Client: A loop leucine, just ahead of two consecutive prolines, marks this site on a Solanum protease inhibitor protein. How does my nanobody meet it?

Target: MSTAGCSSACKVTGKSSWPELMGTNVAKAVSVIQTENPSVHVKVLNMSKPIPLPVDCARVVVFVDDTNKVALPPVIC

Starting nanobody: EVQLVESGGGLVQAGGSLRLSCAASGFTVSDYSLGWYRQAPGKQRVVVASIFKEGYIYYANSVKGRFTISRDNAKNTVYLQMNSLKPEDTAVYYCARYSEEMYGAVDSWGQGTQVTVSS

Co-folded model of the target and the binder:
């Protein structure tokens, strides 16, 4: 079991988390993530949804609230 | 045993203030990310504010500028200071601990405290 549940299972050569994006609109957050780490694809989920399994080391998960505002730090997971 | 016990709810007039407390036991609050959720009658439970173990803070748009989440590590307690309360803030407020094993999940809930804001 990973100690963080996410990126501990992945050897990532680029940026793997974006806590500075909390509170931003999801469209801006996706744009920043894709620019800063072009090797990942972004998965947007509402806070009510479970994280998709298995862990995907090329996927950044972005959880949003009901107003499409980033509500958790985006991470590779 | 992990427990979260909320207190500080009550009846208050619009424009008033309340401070909610979430006393934690069975874990150290500084090792976890925690949040306040609320559930209005007939609505889904939604996140209001979160304080992350790395120090980041999130607020829902509806409360930003009026509510402040904080923690006191010495008391192992998380607070929600609620100012400029509106009738729309009427809800049961729940303290939540985010899972360290399943990102995005809440792994422990308090029993909730009622906040009622009269006009």
């Amino acid at each position: 079991m990973s100690t963080a549940g996410c990126s501990s299972a992945c050897k990532v050569t680029g940026k793997s988390s974006w806590p500075e994006l909390m509170g931003t609109n999801v469209a801006k957050a996706v744009s920043v993530i894709q620019t800063e780490n072009p090797s990942v694809h972004v998965k947007v989920l509402n806070m009510s949804k479970p994280i998709p399994l298995p862990v995907d080391c090329a996927r950044v998960v972005v959880f949003v609230d009901d107003t499409n505002k980033v509500a958790l730090p985006p991470v590779i997971c | 045993e992990v427990q979260l016990v909320e207190s500080g709810g009550g009846l208050v007039q619009a424009g008033g203030s309340l401070r909610l407390s979430c006393a934690a036991s069975g874990f150290t609050v500084s090792d976890y990310s925690l949040g306040w959720y609320r559930q209005a009658p007939g609505k889904q439970r939604v996140v209001v504010a979160s304080i992350f173990k790395e120090g980041y803070i999130y607020y829902a748009n509806s409360v930003k500028g009026r509510f402040t989440i904080s923690r006191d590590n010495a008391k192992n307690t998380v607070y929600l200071q609620m100012n400029s309360l509106k009738p729309e803030d009427t809800a049961v407020y729940y303290c939540a601990r985010y899972s360290e094993e399943m990102y995005g999940a809440v792994d422990s809930w308090g029993q909730g405290t009622q906040v009622t804001v009269s006009s």

Consultant: Every structure and binding effect here comes from computational prediction, not measurement. Numbering runs sequentially along each chain, with no antibody scheme. That leucine, L72, meets binder F52 in CDR2 and Y98 and Y103 in CDR3. Binder Y56 and Y58 extend the interface toward target P19 and D65.

Client: The first step is E101L/Y103R. Binder E101 grazes target G5, while Y103 lies against C6, I51, F63, L72 and V75 and hydrogen-bonds to the P73 backbone.

Consultant: Predicted binding is greatly reduced, and no reliable complex emerges. Charged arginine probably suits that hydrophobic patch poorly, though the two edits cannot be separated.

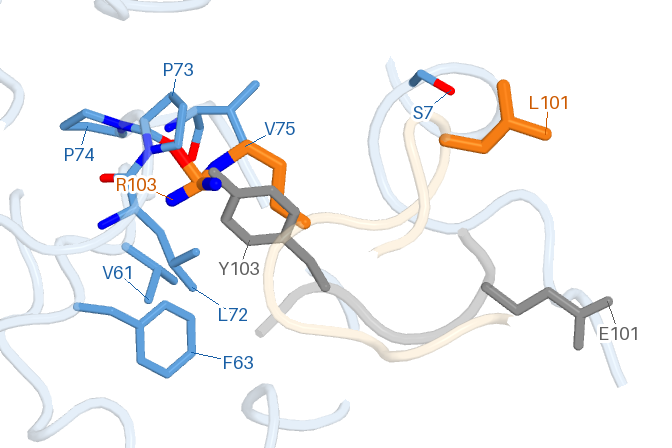
E101L/Y103R, with old side chains gray, new ones orange, and target residues including F63, L72 and P73 blue. The close-ups each come from a single predicted structure, whose polar contacts are dashed; the text goes by what most predictions agree on, which may be fewer bonds.

Client: What about Y56F/E101M? Binder Y56 rests on target P19 and M22, and E101 brushes G5.

Consultant: Predicted binding is improved, and this becomes the parent sequence. F56 keeps both partners, M101 has no stable contact, and binder K53, E54 and Y103 gain contacts at the target's N-terminus. Losing the hydroxyl may suit the nonpolar neighbours, but either edit could be responsible.

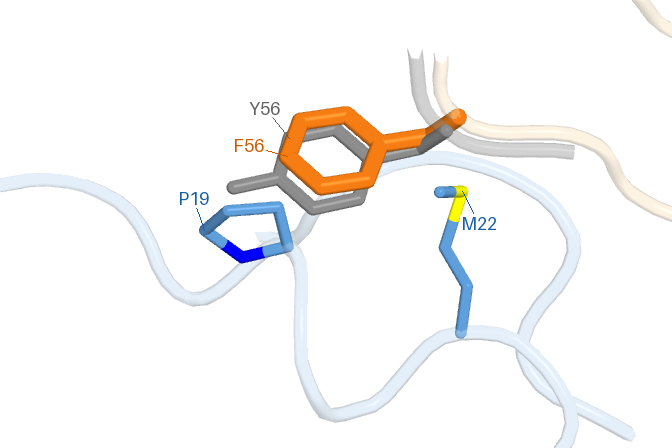
Y56F beside target P19 and M22.

Client: F56N/Y103H changes the ring on target P19 and M22 and the ring on F63, L72 and V75.

Consultant: It ranks far lower, with no dependable placement. Smaller, more polar side chains presumably cover those surfaces less well.

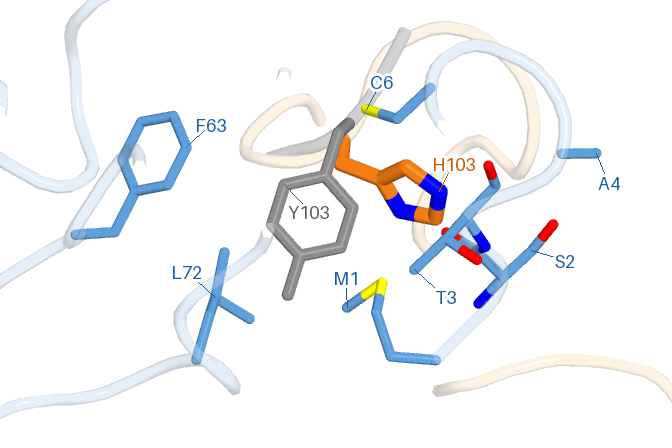
Y103H overlaid on the parent's pose, with target C6, F63 and L72.

Client: And Y58G/G104F? Binder Y58 hydrogen-bonds to target D65 and contacts K69, V70 and A71; G104 skims M47, F63 and L72.

Consultant: The calculation strongly disfavors it and cannot place the binder confidently. Losing the tyrosine, crowding CDR3, or both may be the cause.

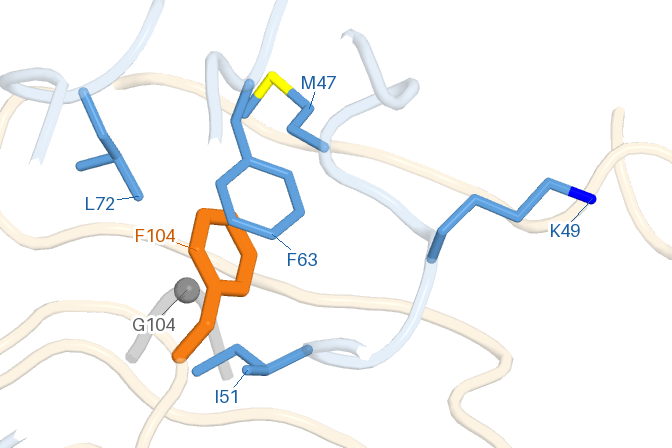
G104F near target M47, F63 and L72.

Client: E100L/G104W alters that glycine again, along with binder E100, which hydrogen-bonds to target S2.

Consultant: Predicted binding is sharply reduced, leaving the pose uncertain. Leucine's side chain cannot hydrogen-bond, and tryptophan may be too bulky here.

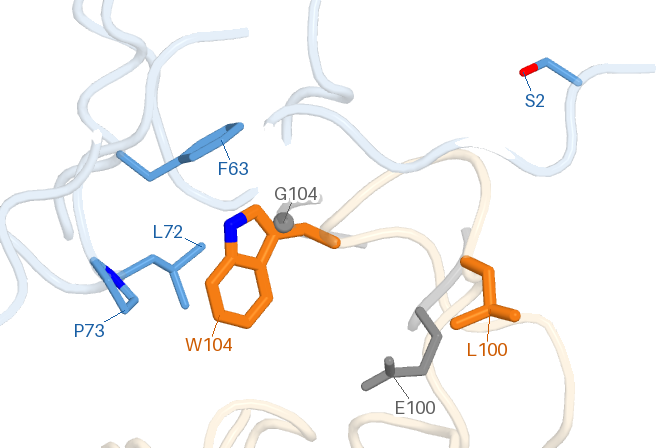
E100L/G104W with target S2, F63 and L72.

Client: How about S33M/F52A? Binder S33, in CDR1, hydrogen-bonds to the target's M1 backbone; F52 contacts M1, M22, L72 and P73.

Consultant: This ranks higher and is carried forward as the parent sequence. The pose shifts: M33 reaches target M22 and P73, while A52 retains M22. Binder E54 trades target M1 for P19, F56 gains E20, and N61 gains T67. Alanine plausibly makes room for the flexible methionine, so the edits may work together.

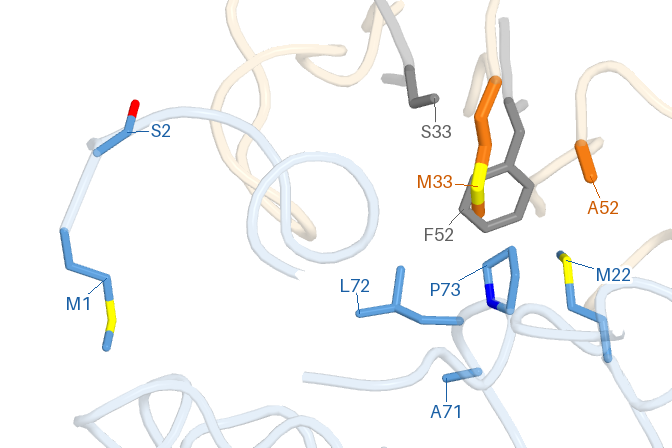
S33M/F52A among target M1, M22, L72 and P73.

Client: Next is F56L/Y103R. Binder F56 now lies on target P19 and E20, and Y103 on the patch around F63.

Consultant: It is predicted to diminish binding greatly, and no clear pose forms. Burying arginine's charge is again a likely cost.

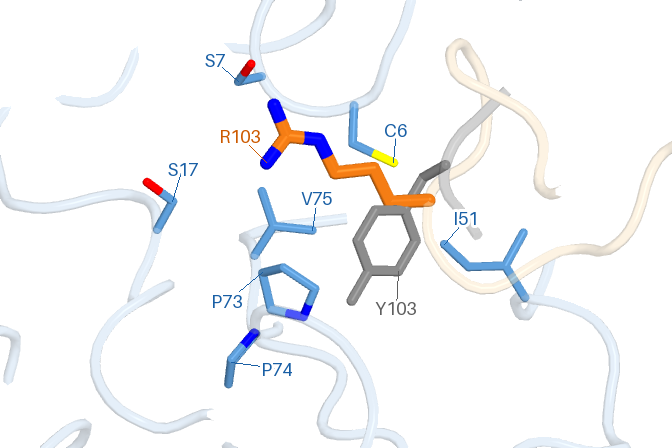
Y103R with target C6, I51, P73 and V75.

Client: In E54Y/G104T, binder E54 starts against target P19, and G104 just reaches L72.

Consultant: That ranks far lower. With no trustworthy pose, contacts cannot explain it, though CDR3 may need glycine's small size or flexibility.

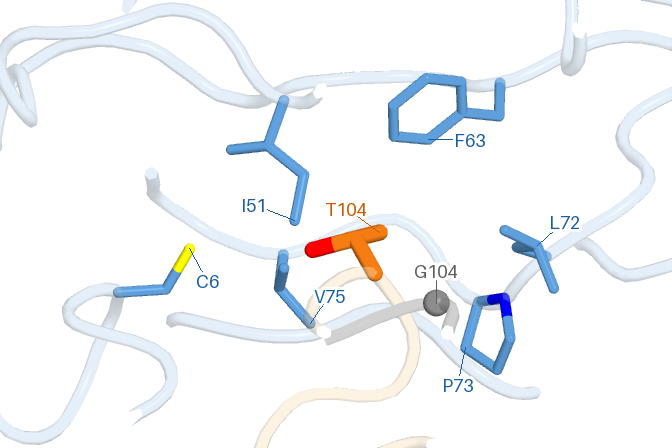
G104T near target I51, F63 and L72.

Client: What of F56K/I57L? Binder F56 covers target P19 and E20, while I57 lightly touches M22 and G23.

Consultant: Predicted binding is much reduced. K56 keeps E20 but loses P19, and L57 stays peripheral. The missing ring against proline may outweigh a new hydrogen bond from binder N61 to target T67.

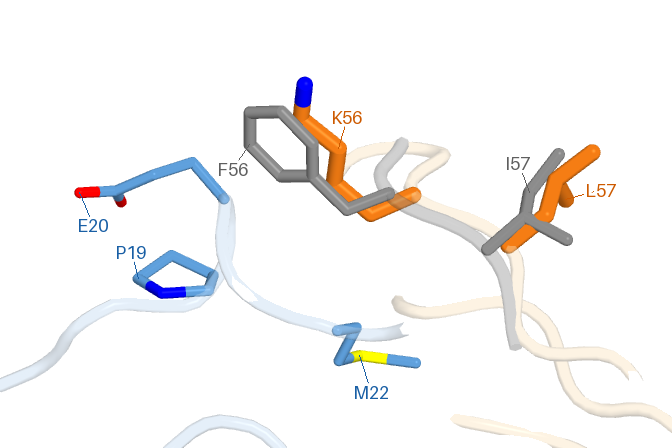
F56K/I57L beside target P19, E20 and M22.

Client: A52F/F56Y restores two starting residues, where A52 meets target M22 and F56 meets P19 and E20.

Consultant: It is heavily disfavored by the calculation. In a shifted pose, Y56 keeps those partners and F52 regains L72 and P73, but binder M33 loses target M22. This suggests that F52 and M33 compete for space.

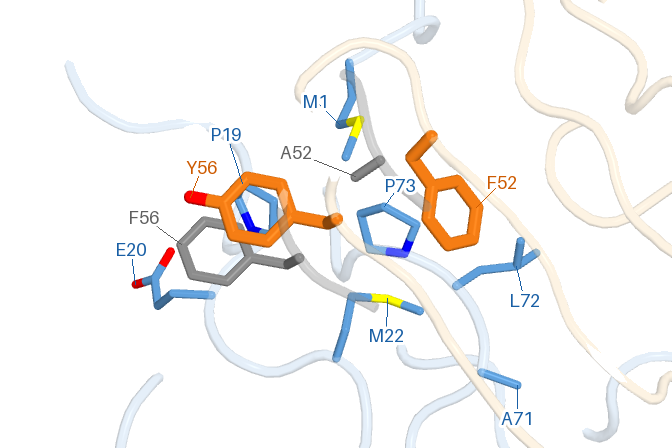
A52F/F56Y with target P19, M22, L72 and P73.

Client: And I57L/Y103G? Binder I57 skims target M22 and G23; Y103 spans the hydrophobic patch.

Consultant: The pair ranks far lower. L57 makes the same faint contacts, whereas G103 only grazes I51, F63 and L72. Lost aromatic packing is the likelier cause.

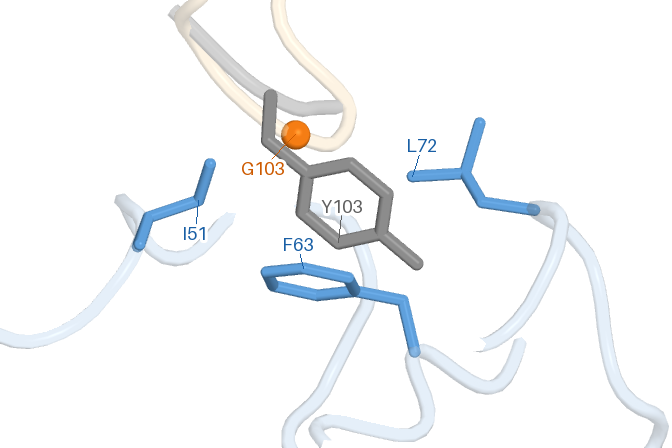
Y103G, with the old binder overlaid on the new pose, near target I51, F63 and L72.

Client: F56Y/Y103F adds a hydroxyl to the ring on target P19 and E20, and removes one from the residue bonded to the P73 backbone.

Consultant: Predicted binding is reduced, though less severely. Y56 keeps its partners, and F103 retains most packing but loses C6 and the hydrogen bond. That bond probably matters, although Y56 may share the cost.

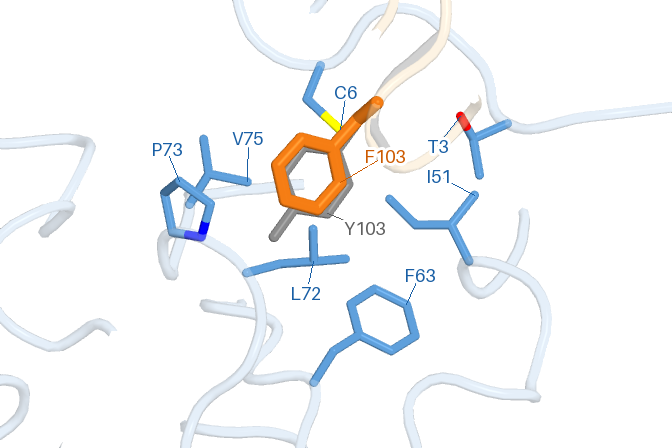
Y103F among target C6, F63, L72 and P73.

Client: Consider A52L/Y59R. Binder A52 touches target M22, and Y59 has a backbone hydrogen bond to K69.

Consultant: This step ranks much lower. R59 preserves that bond, and L52 reaches P19, M22 and P73, but binder M33 again loses target M22. Bulk at 52 seems to displace it.

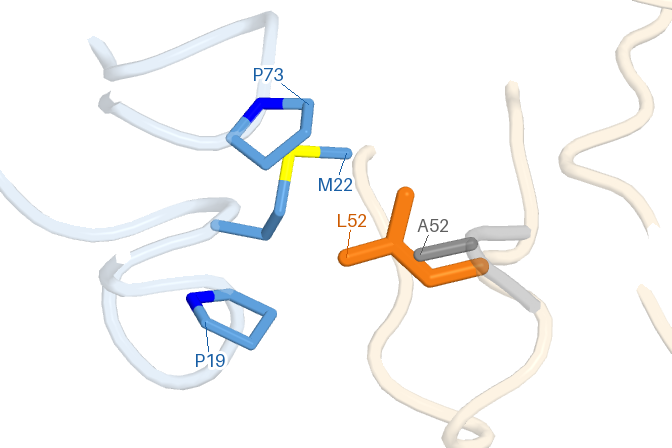
A52L against target P19, M22 and P73.

Client: What happens with F56Y/G104I? Binder F56 sits on target P19 and E20, with G104 at the edge of L72.

Consultant: The calculation strongly disfavors it. The binder shifts, with I104 on the patch Y103 occupies in the parent sequence, and Y56 moving to M22, G23 and A71 and bonding to D65. These new contacts apparently fail to replace the old arrangement.

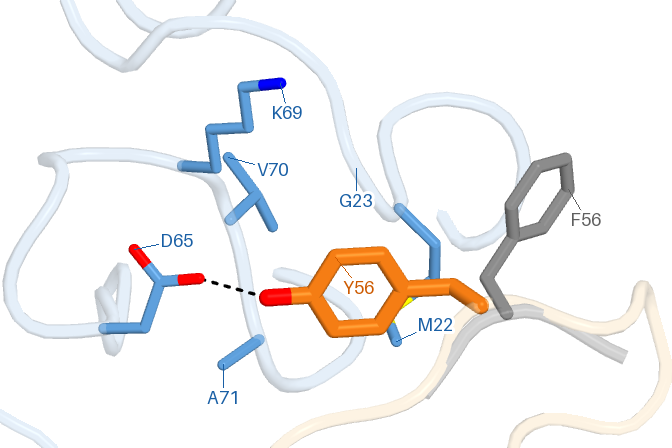
F56Y, with the old binder overlaid on the new pose, near target M22, G23, D65 and A71.

Client: Y98R/Y103S replaces a tyrosine brushing target L72 and the one covering F63 and its neighbours.

Consultant: Predicted binding is greatly reduced, without a convincing complex. Serine is probably too small and polar for that patch.

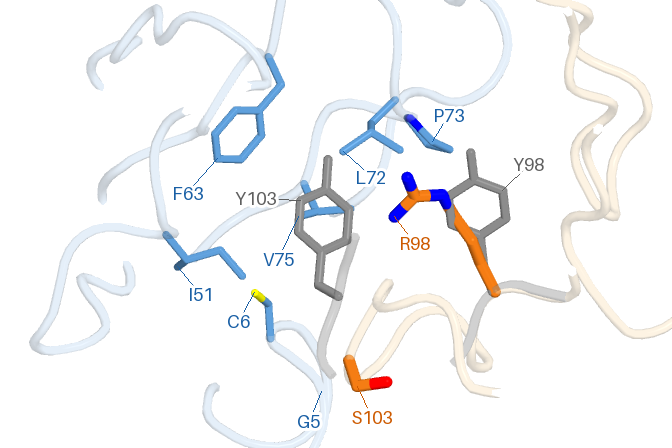
Y98R/Y103S overlaid on the parent's pose, with target F63, L72 and P73.

Client: F56I/Y58L puts aliphatic residues where binder rings meet target P19 and E20, and D65, K69 and A71.

Consultant: It ranks far lower, and the pose is unresolved. Hydrophobicity alone seems insufficient: both flat rings go, along with the hydroxyl available to D65.

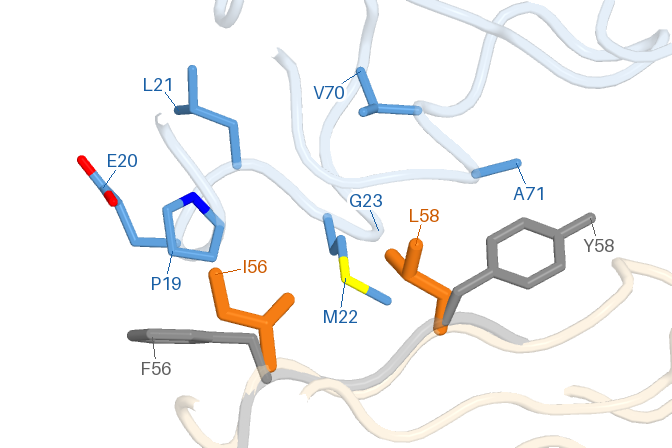
F56I/Y58L overlaid on the parent's pose, with target P19, E20 and A71.

Client: How does S50F/Y58R fare? Binder S50 lightly contacts target M22 and A71, and Y58 bonds to D65.

Consultant: It is predicted to diminish binding sharply, with no reliable placement. Arginine could pair with aspartate in principle, but may not replace the ring's packing, and F50 may crowd the interface.

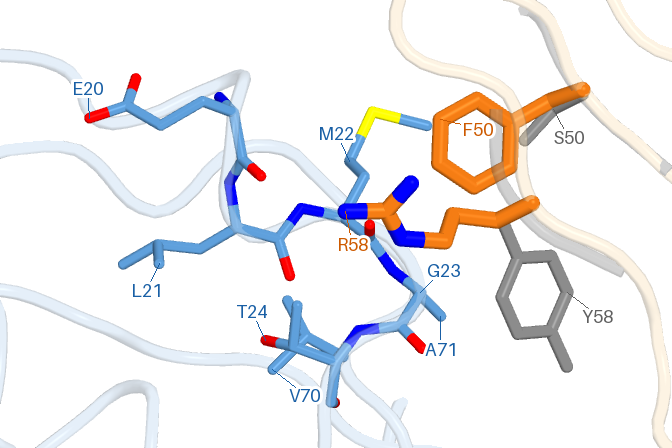
S50F/Y58R overlaid on the parent's pose, with target M22, V70 and A71.

Client: And M33D/Y58A? Binder M33 rests on target M22 and P73, and Y58 on D65, K69 and A71.

Consultant: This is strongly disfavored and yields no credible pose. A charge facing nonpolar residues and the loss of the tyrosine could each contribute.

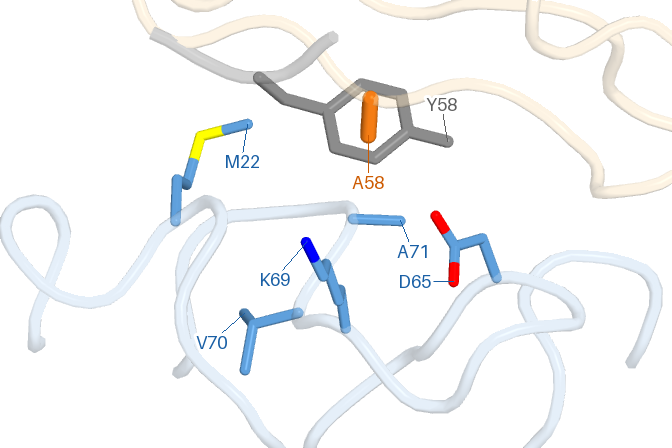
Y58A near target D65, K69 and A71.

Client: Which design is best overall?

Consultant: S33M/F52A/Y56F/E101M, which ranks far higher than the start and has a confidently predicted interface.

Its sequence: EVQLVESGGGLVQAGGSLRLSCAASGFTVSDYMLGWYRQAPGKQRVVVASIAKEGFIYYANSVKGRFTISRDNAKNTVYLQMNSLKPEDTAVYYCARYSEMMYGAVDSWGQGTQVTVSS

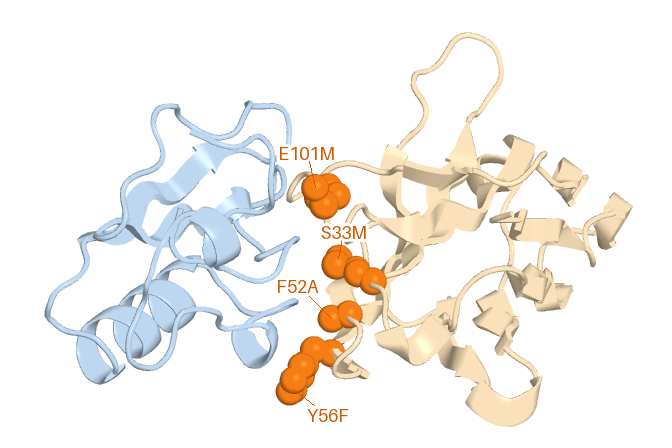
The final complex, with the target pale blue, the binder pale orange and the side chains changed from the start as orange spheres.

Client: What does this target want from a binder?

Consultant: The predictions favor tyrosine at binder 103, covering the hydrophobic patch around target F63 and L72 while bonding to the P73 backbone, and tyrosine at 58, bonding to D65. They favor phenylalanine at 56 against target P19 and E20, and a flexible methionine at 33 paired with a small residue at 52 over target M22 and P73. Binder M101 makes a backbone-to-backbone hydrogen bond with target G5, which says little about its side chain.

Because every step pairs two edits, these preferences are inferences. The calculation disfavors designs that remove the rings at 56, 58 or 103, enlarge G104, or put bulk at 52 alongside M33, even when the larger side chain adds contacts of its own.